# Mutating a minibinder against a HicB family antitoxin

The target is a HicB family antitoxin from a type II toxin-antitoxin system in Hyphomicrobiales. The sequence used here may represent one domain of the protein.

Target sequence: MIAMPHVYALVHEERGSFGISFPDFPGCISGGHTLDEAIRRGAKALNFHVAGMVEGGERLPTLRSLDELRADAEFVESLDGGDLALVKFGIPDRCRG

Starting minibinder, 63 residues: MPELEFDIPLPNPDRPPTRREIRRIYHNLAFPVIAEQDAEGAAVELERRGGRLRARVRPYPRQ

This is the structural model for those sequences.
């Protein structure tokens, strides 16, 4: 294990449950019945997503600061009444790429 | 695990989908797969093809 960085996630309530998504990892989706569950499962989902990227030889994206995200009009639109969360995840210590 | 594929109409074929529309598509496609597979989450890839979207959904297994 080399690092446990943090990345910003968006949490939206959808039909009585919570969905979580990651602006810097588009398409990585999870959720849960509570905010806490969505965050917890989101972190696990992101760990899988990142491990797959590393095994596939992909470079990880820049993990943007809040200021950098706020400068992105697409992020501002995506916020759309949702909650911002800071999520800790793991990067494997091996790279194939 | 096998990827699931979907071919769905754009919410409005006359313009690119908004970020809200994309979020709803992600959740509508991912949540049933996550529940059915008892997964941690899912990777969703969207490709716009004219007035339609091709979606690929890959669940992340529980450990």
């Amino acid at each position: 294990m080399i690092a446990m960085p943090h990345v910003y996630a968006l949490v939206h309530e959808e039909r009585g449950s919570f969905g979580i998504s990651f602006p810097d990892f588009p398409g990585c989706i999870s959720g849960g019945h509570t905010l806490d569950e969505a965050i917890r499962r989101g972190a696990k989902a992101l760990n899988f997503h990142v491990a797959g990227m590393v095994e596939g030889g992909e470079r990880l994206p820049t993990l943007r600061s809040l200021d950098e995200l706020r400068a992105d009009a697409e992020f501002v639109e995506s916020l759309d009444g949702g909650d911002l969360a800071l999520v800790k995840f793991g990067i494997p210590d091996r790279c194939r790429g | 695990m096998p990827e699931l594929e979907f071919d769905i109409p754009l919410p409005n074929p006359d313009r690119p989908p908004t970020r809200r529309e994309i979020r709803r598509i992600y959740h509508n496609l991912a949540f049933p797969v996550i529940a059915e597979q008892d997964a941690e989450g899912a990777a969703v890839e969207l490709e716009r093809r004219g007035g339609r979207l091709r979606a690929r959904v890959r669940p992340y297994p529980r450990q």

The target site centres on a strand and its adjoining loop, G27 to G31. Around it lie the strand residues H12, E14, G19 and I20, a helix carrying R41, K44, A45, F48 and H49, and an acidic patch of E74, E77 and D80. The binder meets this surface with its first helix, its second and third strands, and nearby loops.

All structures and binding effects described here are computed predictions, not measurements. Each mutant is made from, and compared with, the template: the best design so far, initially the starting minibinder. Mutations always refer to the binder.

## R23→K + A42→Y + R62→E

What happens when the helix, second strand and tail change together?

Prediction: The mutant is predicted to bind far more weakly. In the template, binder R23 forms salt bridges with target E14 and D80, binder A42 pairs its backbone with target I29, and binder R62 lies near the like charge of target R41. The mutant cannot be placed reliably on the target, so its contacts cannot show which mutation matters.

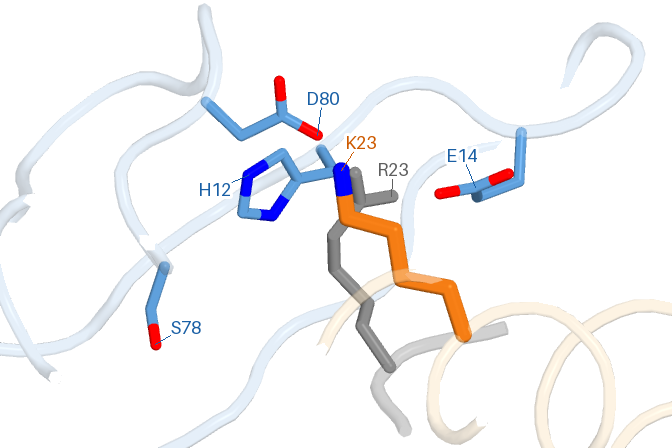
R23→K, laid onto the template's pose near target H12, E14, S78 and D80, with the old side chain gray, the new one orange and target residues blue. These views use one predicted model apiece and draw its polar contacts as dashes; the text counts only contacts that most of the models share.

## Y60→R

How does arginine compare with tyrosine in the third strand?

Prediction: Predicted affinity falls sharply. Binder Y60 rests against target C28, A45, F48 and H49 and hydrogen-bonds to that histidine. Arginine keeps only the contact with target F48, and binder R23 loses its salt bridges. A flexible, charged chain probably fills this largely nonpolar pocket less well than a broad ring.

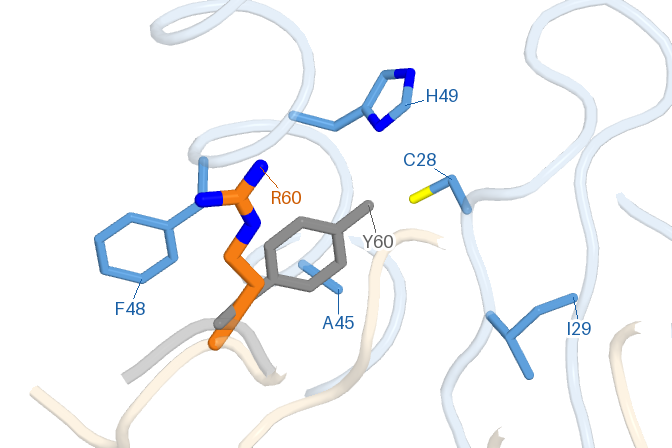
Y60→R beside target C28, A45, F48 and H49.

## H27→R + A42→V + Y60→R

What if that arginine comes with helix and strand mutations?

Prediction: The combination comes out far behind in the prediction. Template H27 lies against target E14 and G19, but the mutant has no dependable bound arrangement to compare. Y60→R is damaging alone, so the effects of its companions remain unknown.

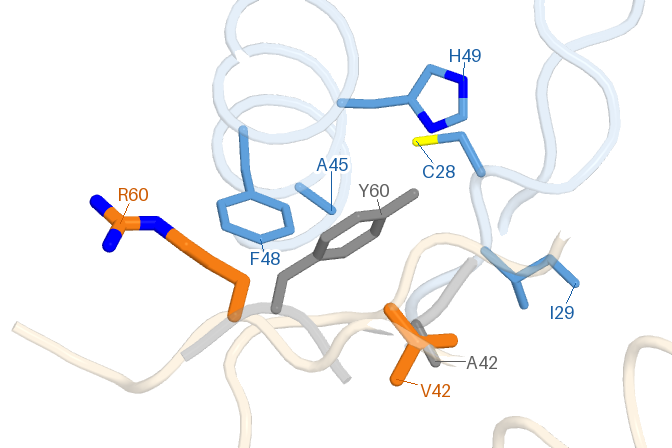
Y60→R and A42→V with target C28, I29, A45, F48 and H49.

## I34→G

What does removing a helix side chain do?

Prediction: Predicted affinity decreases greatly. Binder I34 only grazes target I29, S30 and R41, and glycine makes no lasting contact. Although new polar contacts appear elsewhere, binder H27 and F31 leave target G19, and binder Y26 leaves target G27. Glycine tends to destabilize helices and may disturb how this one sits.

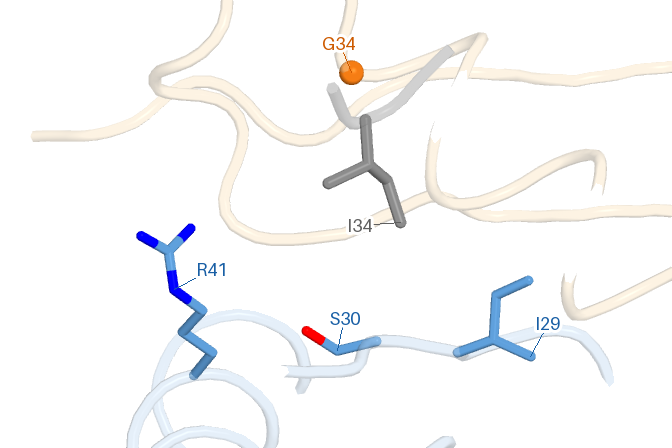
I34→G near target I29, S30 and R41.

## G41→V

How does valine fare in place of a loop glycine?

Prediction: Much weaker binding is predicted. Binder G41 lightly brushes target I29, S30 and A45, just before the binder's pairing strand. The mutant's placement is uncertain, but a branched side chain could crowd this junction or resist a backbone shape that glycine adopts easily.

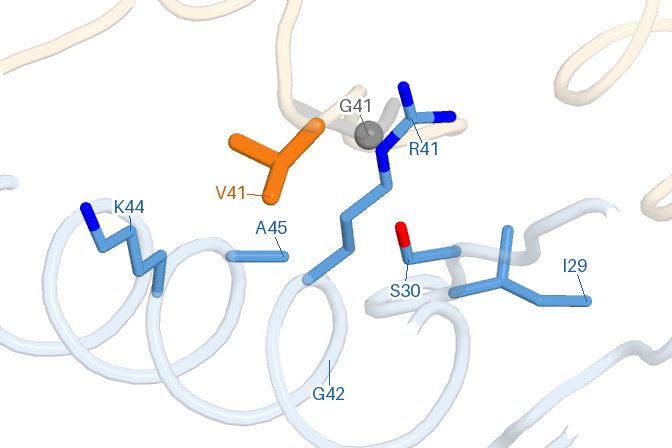
G41→V among target I29, S30, R41, K44 and A45.

## A42→S + Y60→F + Q63→R

What follows from adding one hydroxyl, removing another and charging the last side chain?

Prediction: Predicted affinity falls steeply. Phenylalanine cannot make the hydrogen bond from binder Y60 to target H49, serine adds polarity where the binder pairs with target I29, and arginine replaces a glutamine resting on target F48. No trustworthy complex emerges, and any of these could contribute.

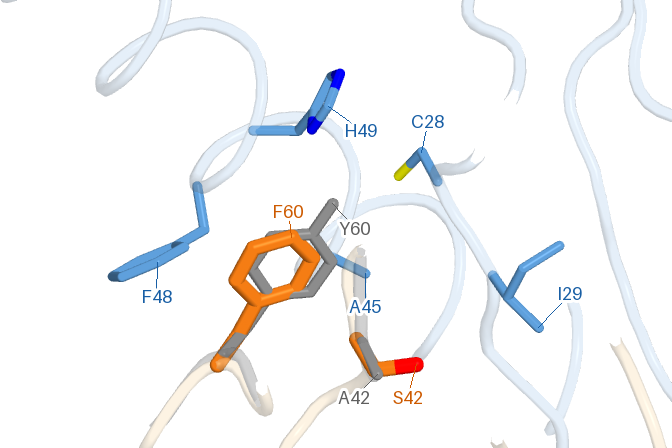
Y60→F and A42→S with target C28, I29, A45, F48 and H49.

## E40→R

What does reversing a loop charge do?

Prediction: This mutant is expected to bind far more weakly. Like binder E40, arginine touches target K44 and hydrogen-bonds through its backbone to target S30. It also reaches target A45 and F48, so a wider footprint is no guarantee of improvement. A positive charge near target R41 and K44 plausibly costs more than the added packing returns.

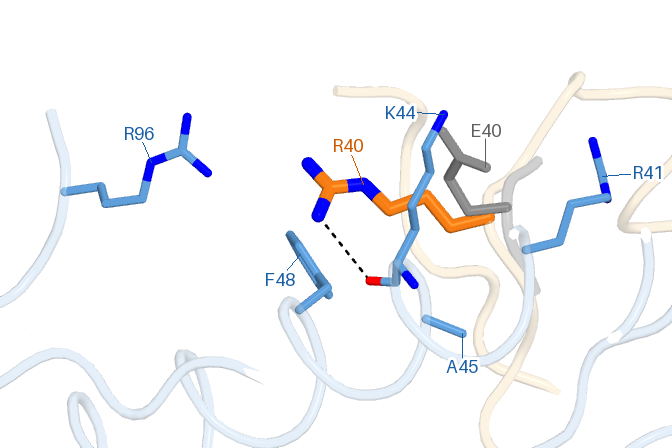
E40→R near target R41, K44, A45 and F48.

## R20→E

And a charge reversal early in the helix?

Prediction: Predicted affinity decreases. Binder R20 forms a salt bridge with target D80, whereas glutamate finds no stable partner. Binder R23 also loses its bridge to that aspartate, consistent with an acidic patch that favors positive neighbours.

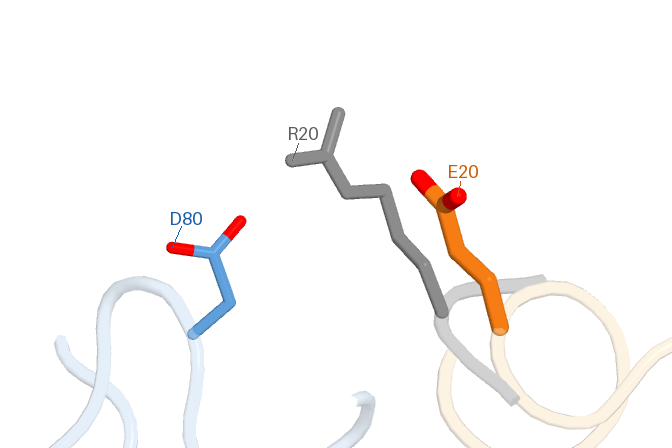
R20→E beside target D80.

## T18→Y + Y26→F + Q63→L

How do more hydrophobic side chains at scattered positions fare?

Prediction: They come out far behind in the prediction. Binder residue 18 skims target E77 before and after. Binder F26 retains tyrosine's contact with target I29 but not G27, and binder L63 gives up glutamine's contact with target F48. The bridge from binder R23 to target D80 also disappears. No single mutation can be blamed.

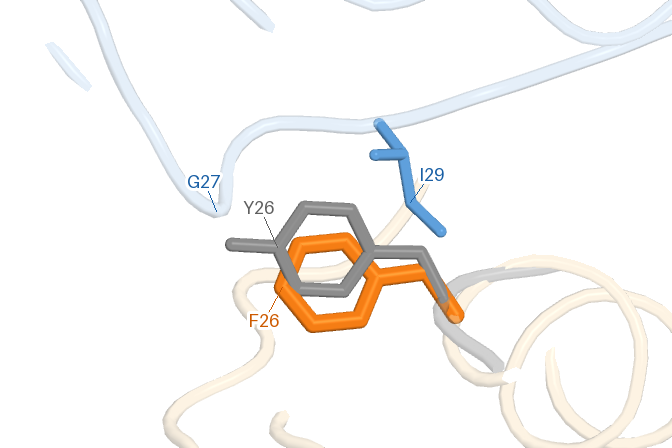
Y26→F with target G27 and I29.

## A42→K

What does lysine do in the second strand?

Prediction: Modelled affinity falls a long way. Binder A42 joins target I29 through backbone hydrogen bonding, while the mutant finds no convincing docked position. Lysine has the same backbone groups, so its bulk or charge is the likely obstacle.

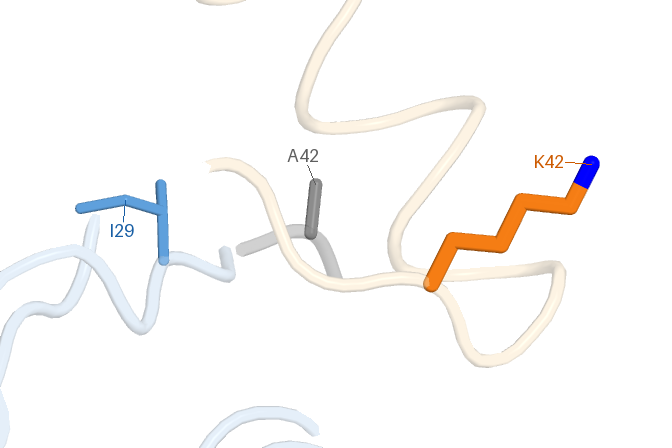
A42→K, laid onto the template's pose beside target I29.

## H27→Y + E47→R + Y60→R

What if a helix tyrosine accompanies two strand arginines?

Prediction: The mutant is predicted to bind much more weakly. Binder Y27 keeps histidine's contacts, adds target I20 and I29, and hydrogen-bonds to the backbone of target G19 and I20. Binder residue 47 has no persistent target contact in either form. Binder R60 hydrogen-bonds to target H49 but loses tyrosine's packing, which may mask any benefit from H27→Y.

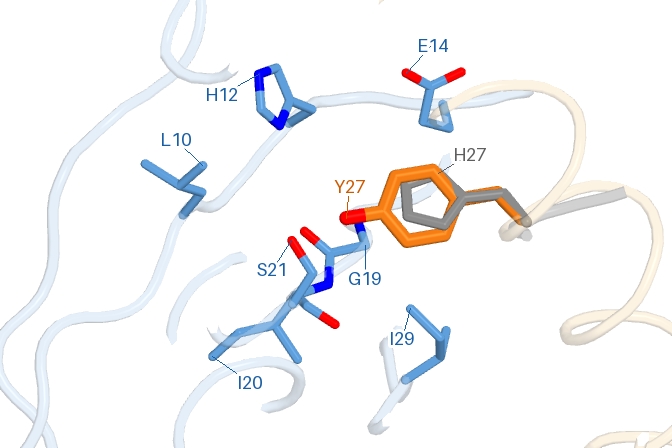
H27→Y among target H12, E14, G19, I20 and I29.

## A39→S

What does adding a hydroxyl in the loop do?

Prediction: Predicted affinity rises, and this mutant becomes the template. Serine preserves alanine's backbone hydrogen bond to target R41. That arginine now also forms a salt bridge with binder E40 and is no longer close to binder R62. The benefit may be indirect, with the loop settling into a better charge arrangement.

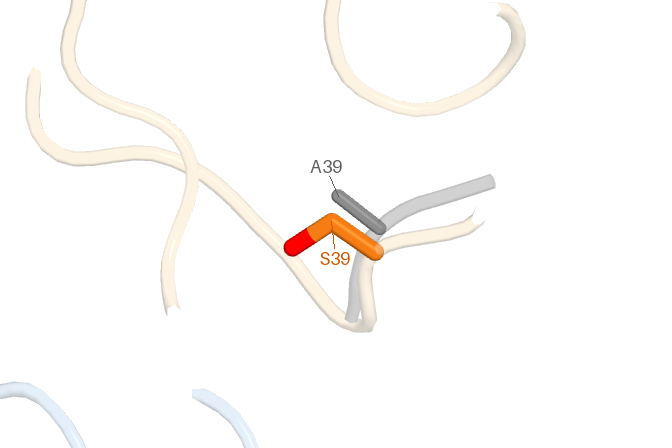
A39→S, with no target residue close enough to be drawn.

## R23→E + Y26→I + A43→R

How does the S39 template respond to these helix and strand mutations?

Prediction: Weaker binding is predicted. Binder E23 hydrogen-bonds to target S78, replacing arginine's contact with target H12 and bridges to E14 and D80. Binder I26 scarcely reaches target I29, which also loses binder A30. Binder R43 gains packing against target H49, apparently too little to compensate, though the individual effects cannot be separated.

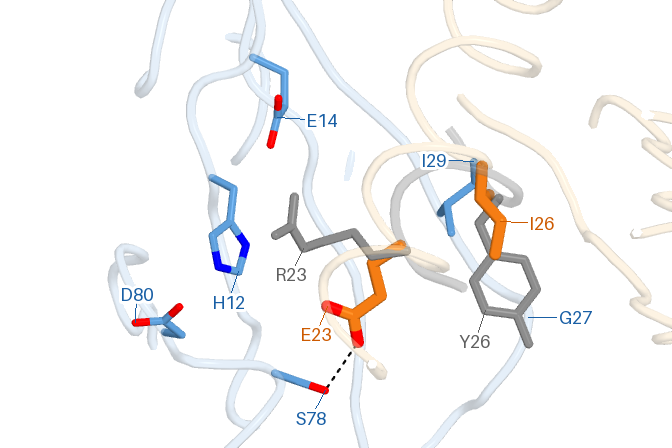
R23→E and Y26→I with target H12, E14, I29, S78 and D80.

## Y60→R on the S39 template

Does the loop serine alter the response to this arginine?

Prediction: Predicted affinity again decreases sharply. Template Y60 still occupies the pocket of target C28, A45, F48 and H49, whereas the mutant cannot be positioned with confidence. Binder S39 does not appear to offset losing the ring.

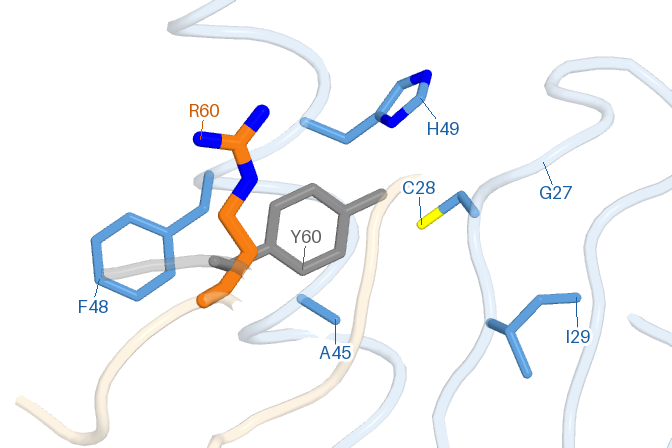
Y60→R near target G27, C28, A45, F48 and H49.

## H27→F

How does phenylalanine compare with histidine in the helix?

Prediction: The mutant is predicted to bind more tightly, so F27 joins S39 in the template. The new ring keeps histidine's contacts with target E14 and G19 and extends to target I20 and I29. A larger, nonpolar ring probably suits these isoleucines and the exposed backbone at the glycine. Tyrosine reaches the same residues, but appears only in a mutant that also carries Y60→R.

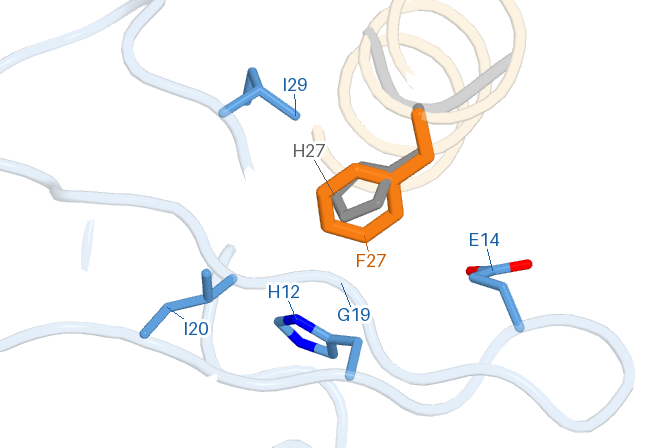
H27→F among target H12, E14, G19, I20 and I29.

## Y60→R on the F27 + S39 template

What does the same arginine do with the helix phenylalanine present?

Prediction: It comes out far behind in the prediction. Template Y60 retains its pocket and its hydrogen bond to target H49, while the mutant yields no reliable complex. The same outcome on different templates suggests that the interface depends heavily on this tyrosine.

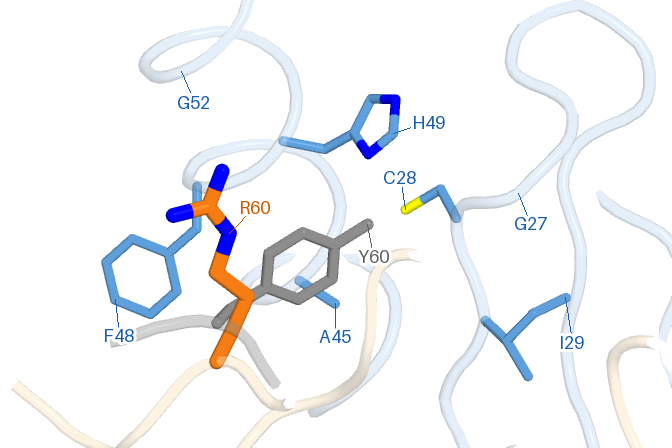
Y60→R with target C28, A45, F48, H49 and G52.

## A30→I

What happens when a helix alanine grows to isoleucine?

Prediction: Predicted affinity falls greatly. Binder A30 sits against target I29, yet the larger isoleucine makes only glancing contact. Binder F27 also shifts from target I20 and I29 toward target H12 and S17. The extra bulk may prop the helix away from the target strand.

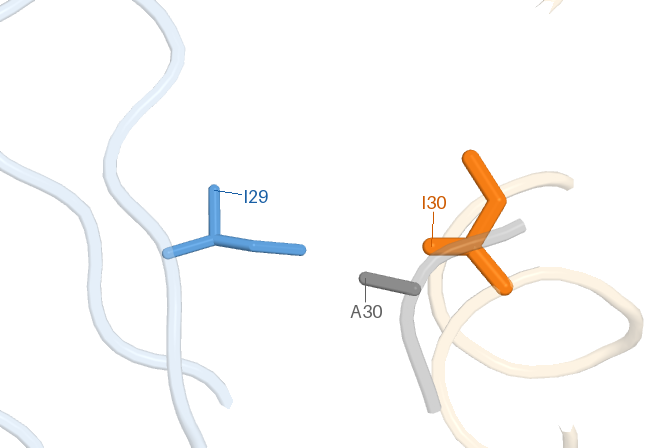
A30→I beside target I29.

## N28→R + I34→M + E40→D

How do two longer helix side chains and a shorter loop acid fare together?

Prediction: Predicted affinity increases, and all three mutations enter the template. Binder M34 settles against target S30, which isoleucine only brushes. Binder D40 keeps glutamate's interactions with target S30, R41 and K44 and adds packing against that arginine. Binder R28, replacing an asparagine with no lasting contact in this template, lies against target R15 despite their like charges. Closer packing may explain the gain, but the credit belongs to the set.

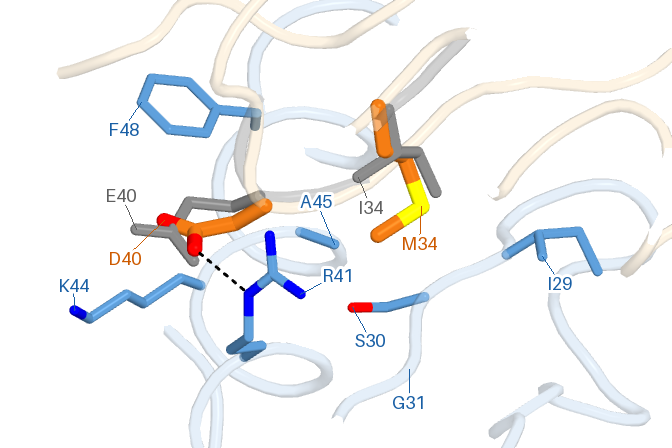
E40→D and I34→M with target I29, S30, G31, R41 and K44.

## Y60→H

What does a smaller aromatic ring do in the third strand?

Prediction: The mutant is predicted to bind more weakly. Histidine keeps contact with target A45 and F48 but loses target C28 and H49, including the hydrogen bond. It seems too short to span the pocket, and the template keeps Y60.

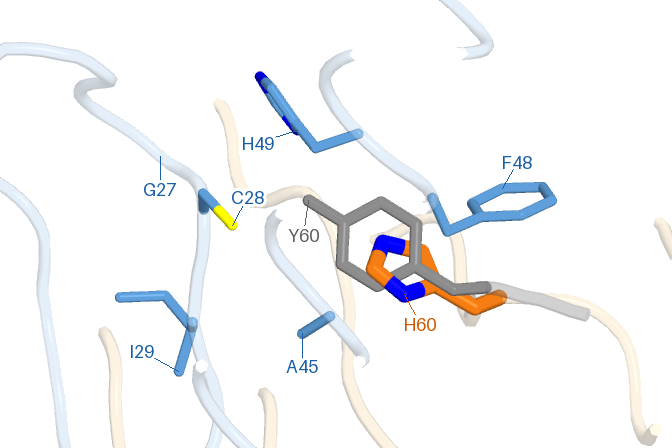
Y60→H beside target C28, A45, F48 and H49.

## The design with H27→F + N28→R + I34→M + A39→S + E40→D

The best design overall carries these five mutations. It is predicted to bind far more tightly than the starting minibinder, and its interface is modelled with confidence.

Final sequence: MPELEFDIPLPNPDRPPTRREIRRIYFRLAFPVMAEQDSDGAAVELERRGGRLRARVRPYPRQ

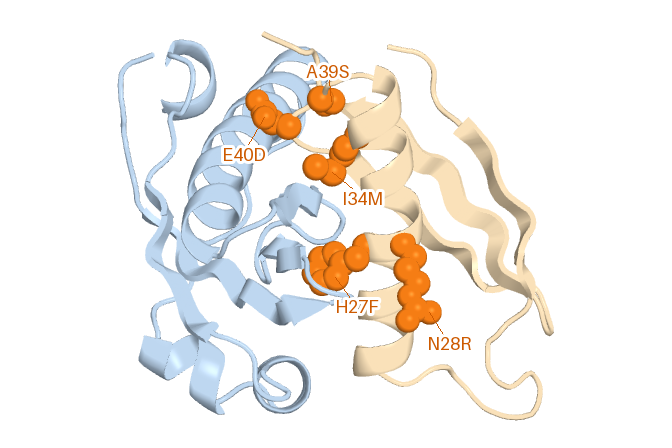
The whole final complex, with the target pale blue, the binder pale orange and side chains that differ from the start as orange spheres.

## What this target wants from a binder

The predictions favor a binder strand whose A42 and V44 pair through their backbones with target I29 and G27, respectively. Small residues appear to suit binder positions 41 and 42. Nearby, binder position 60 favors tyrosine, which spans target C28, A45, F48 and H49 and hydrogen-bonds to the histidine.

Along the binder helix, the predictions favor phenylalanine at position 27, reaching target I20 and I29, and a small alanine at position 30. Binder arginines 19, 20, 23 and 24 complement the acidic surface of target E14, E74 and D80. In the binder loop, serine at 39 and an acid at 40 suit the region around target R41. Binder R28, M34 and D40 are supported only as a group.

The predictions argue against adding bulk at binder positions 30, 41 and 42, placing glycine at 34, reversing the charge at 20 or 40, and replacing Y60 with histidine or, especially, arginine.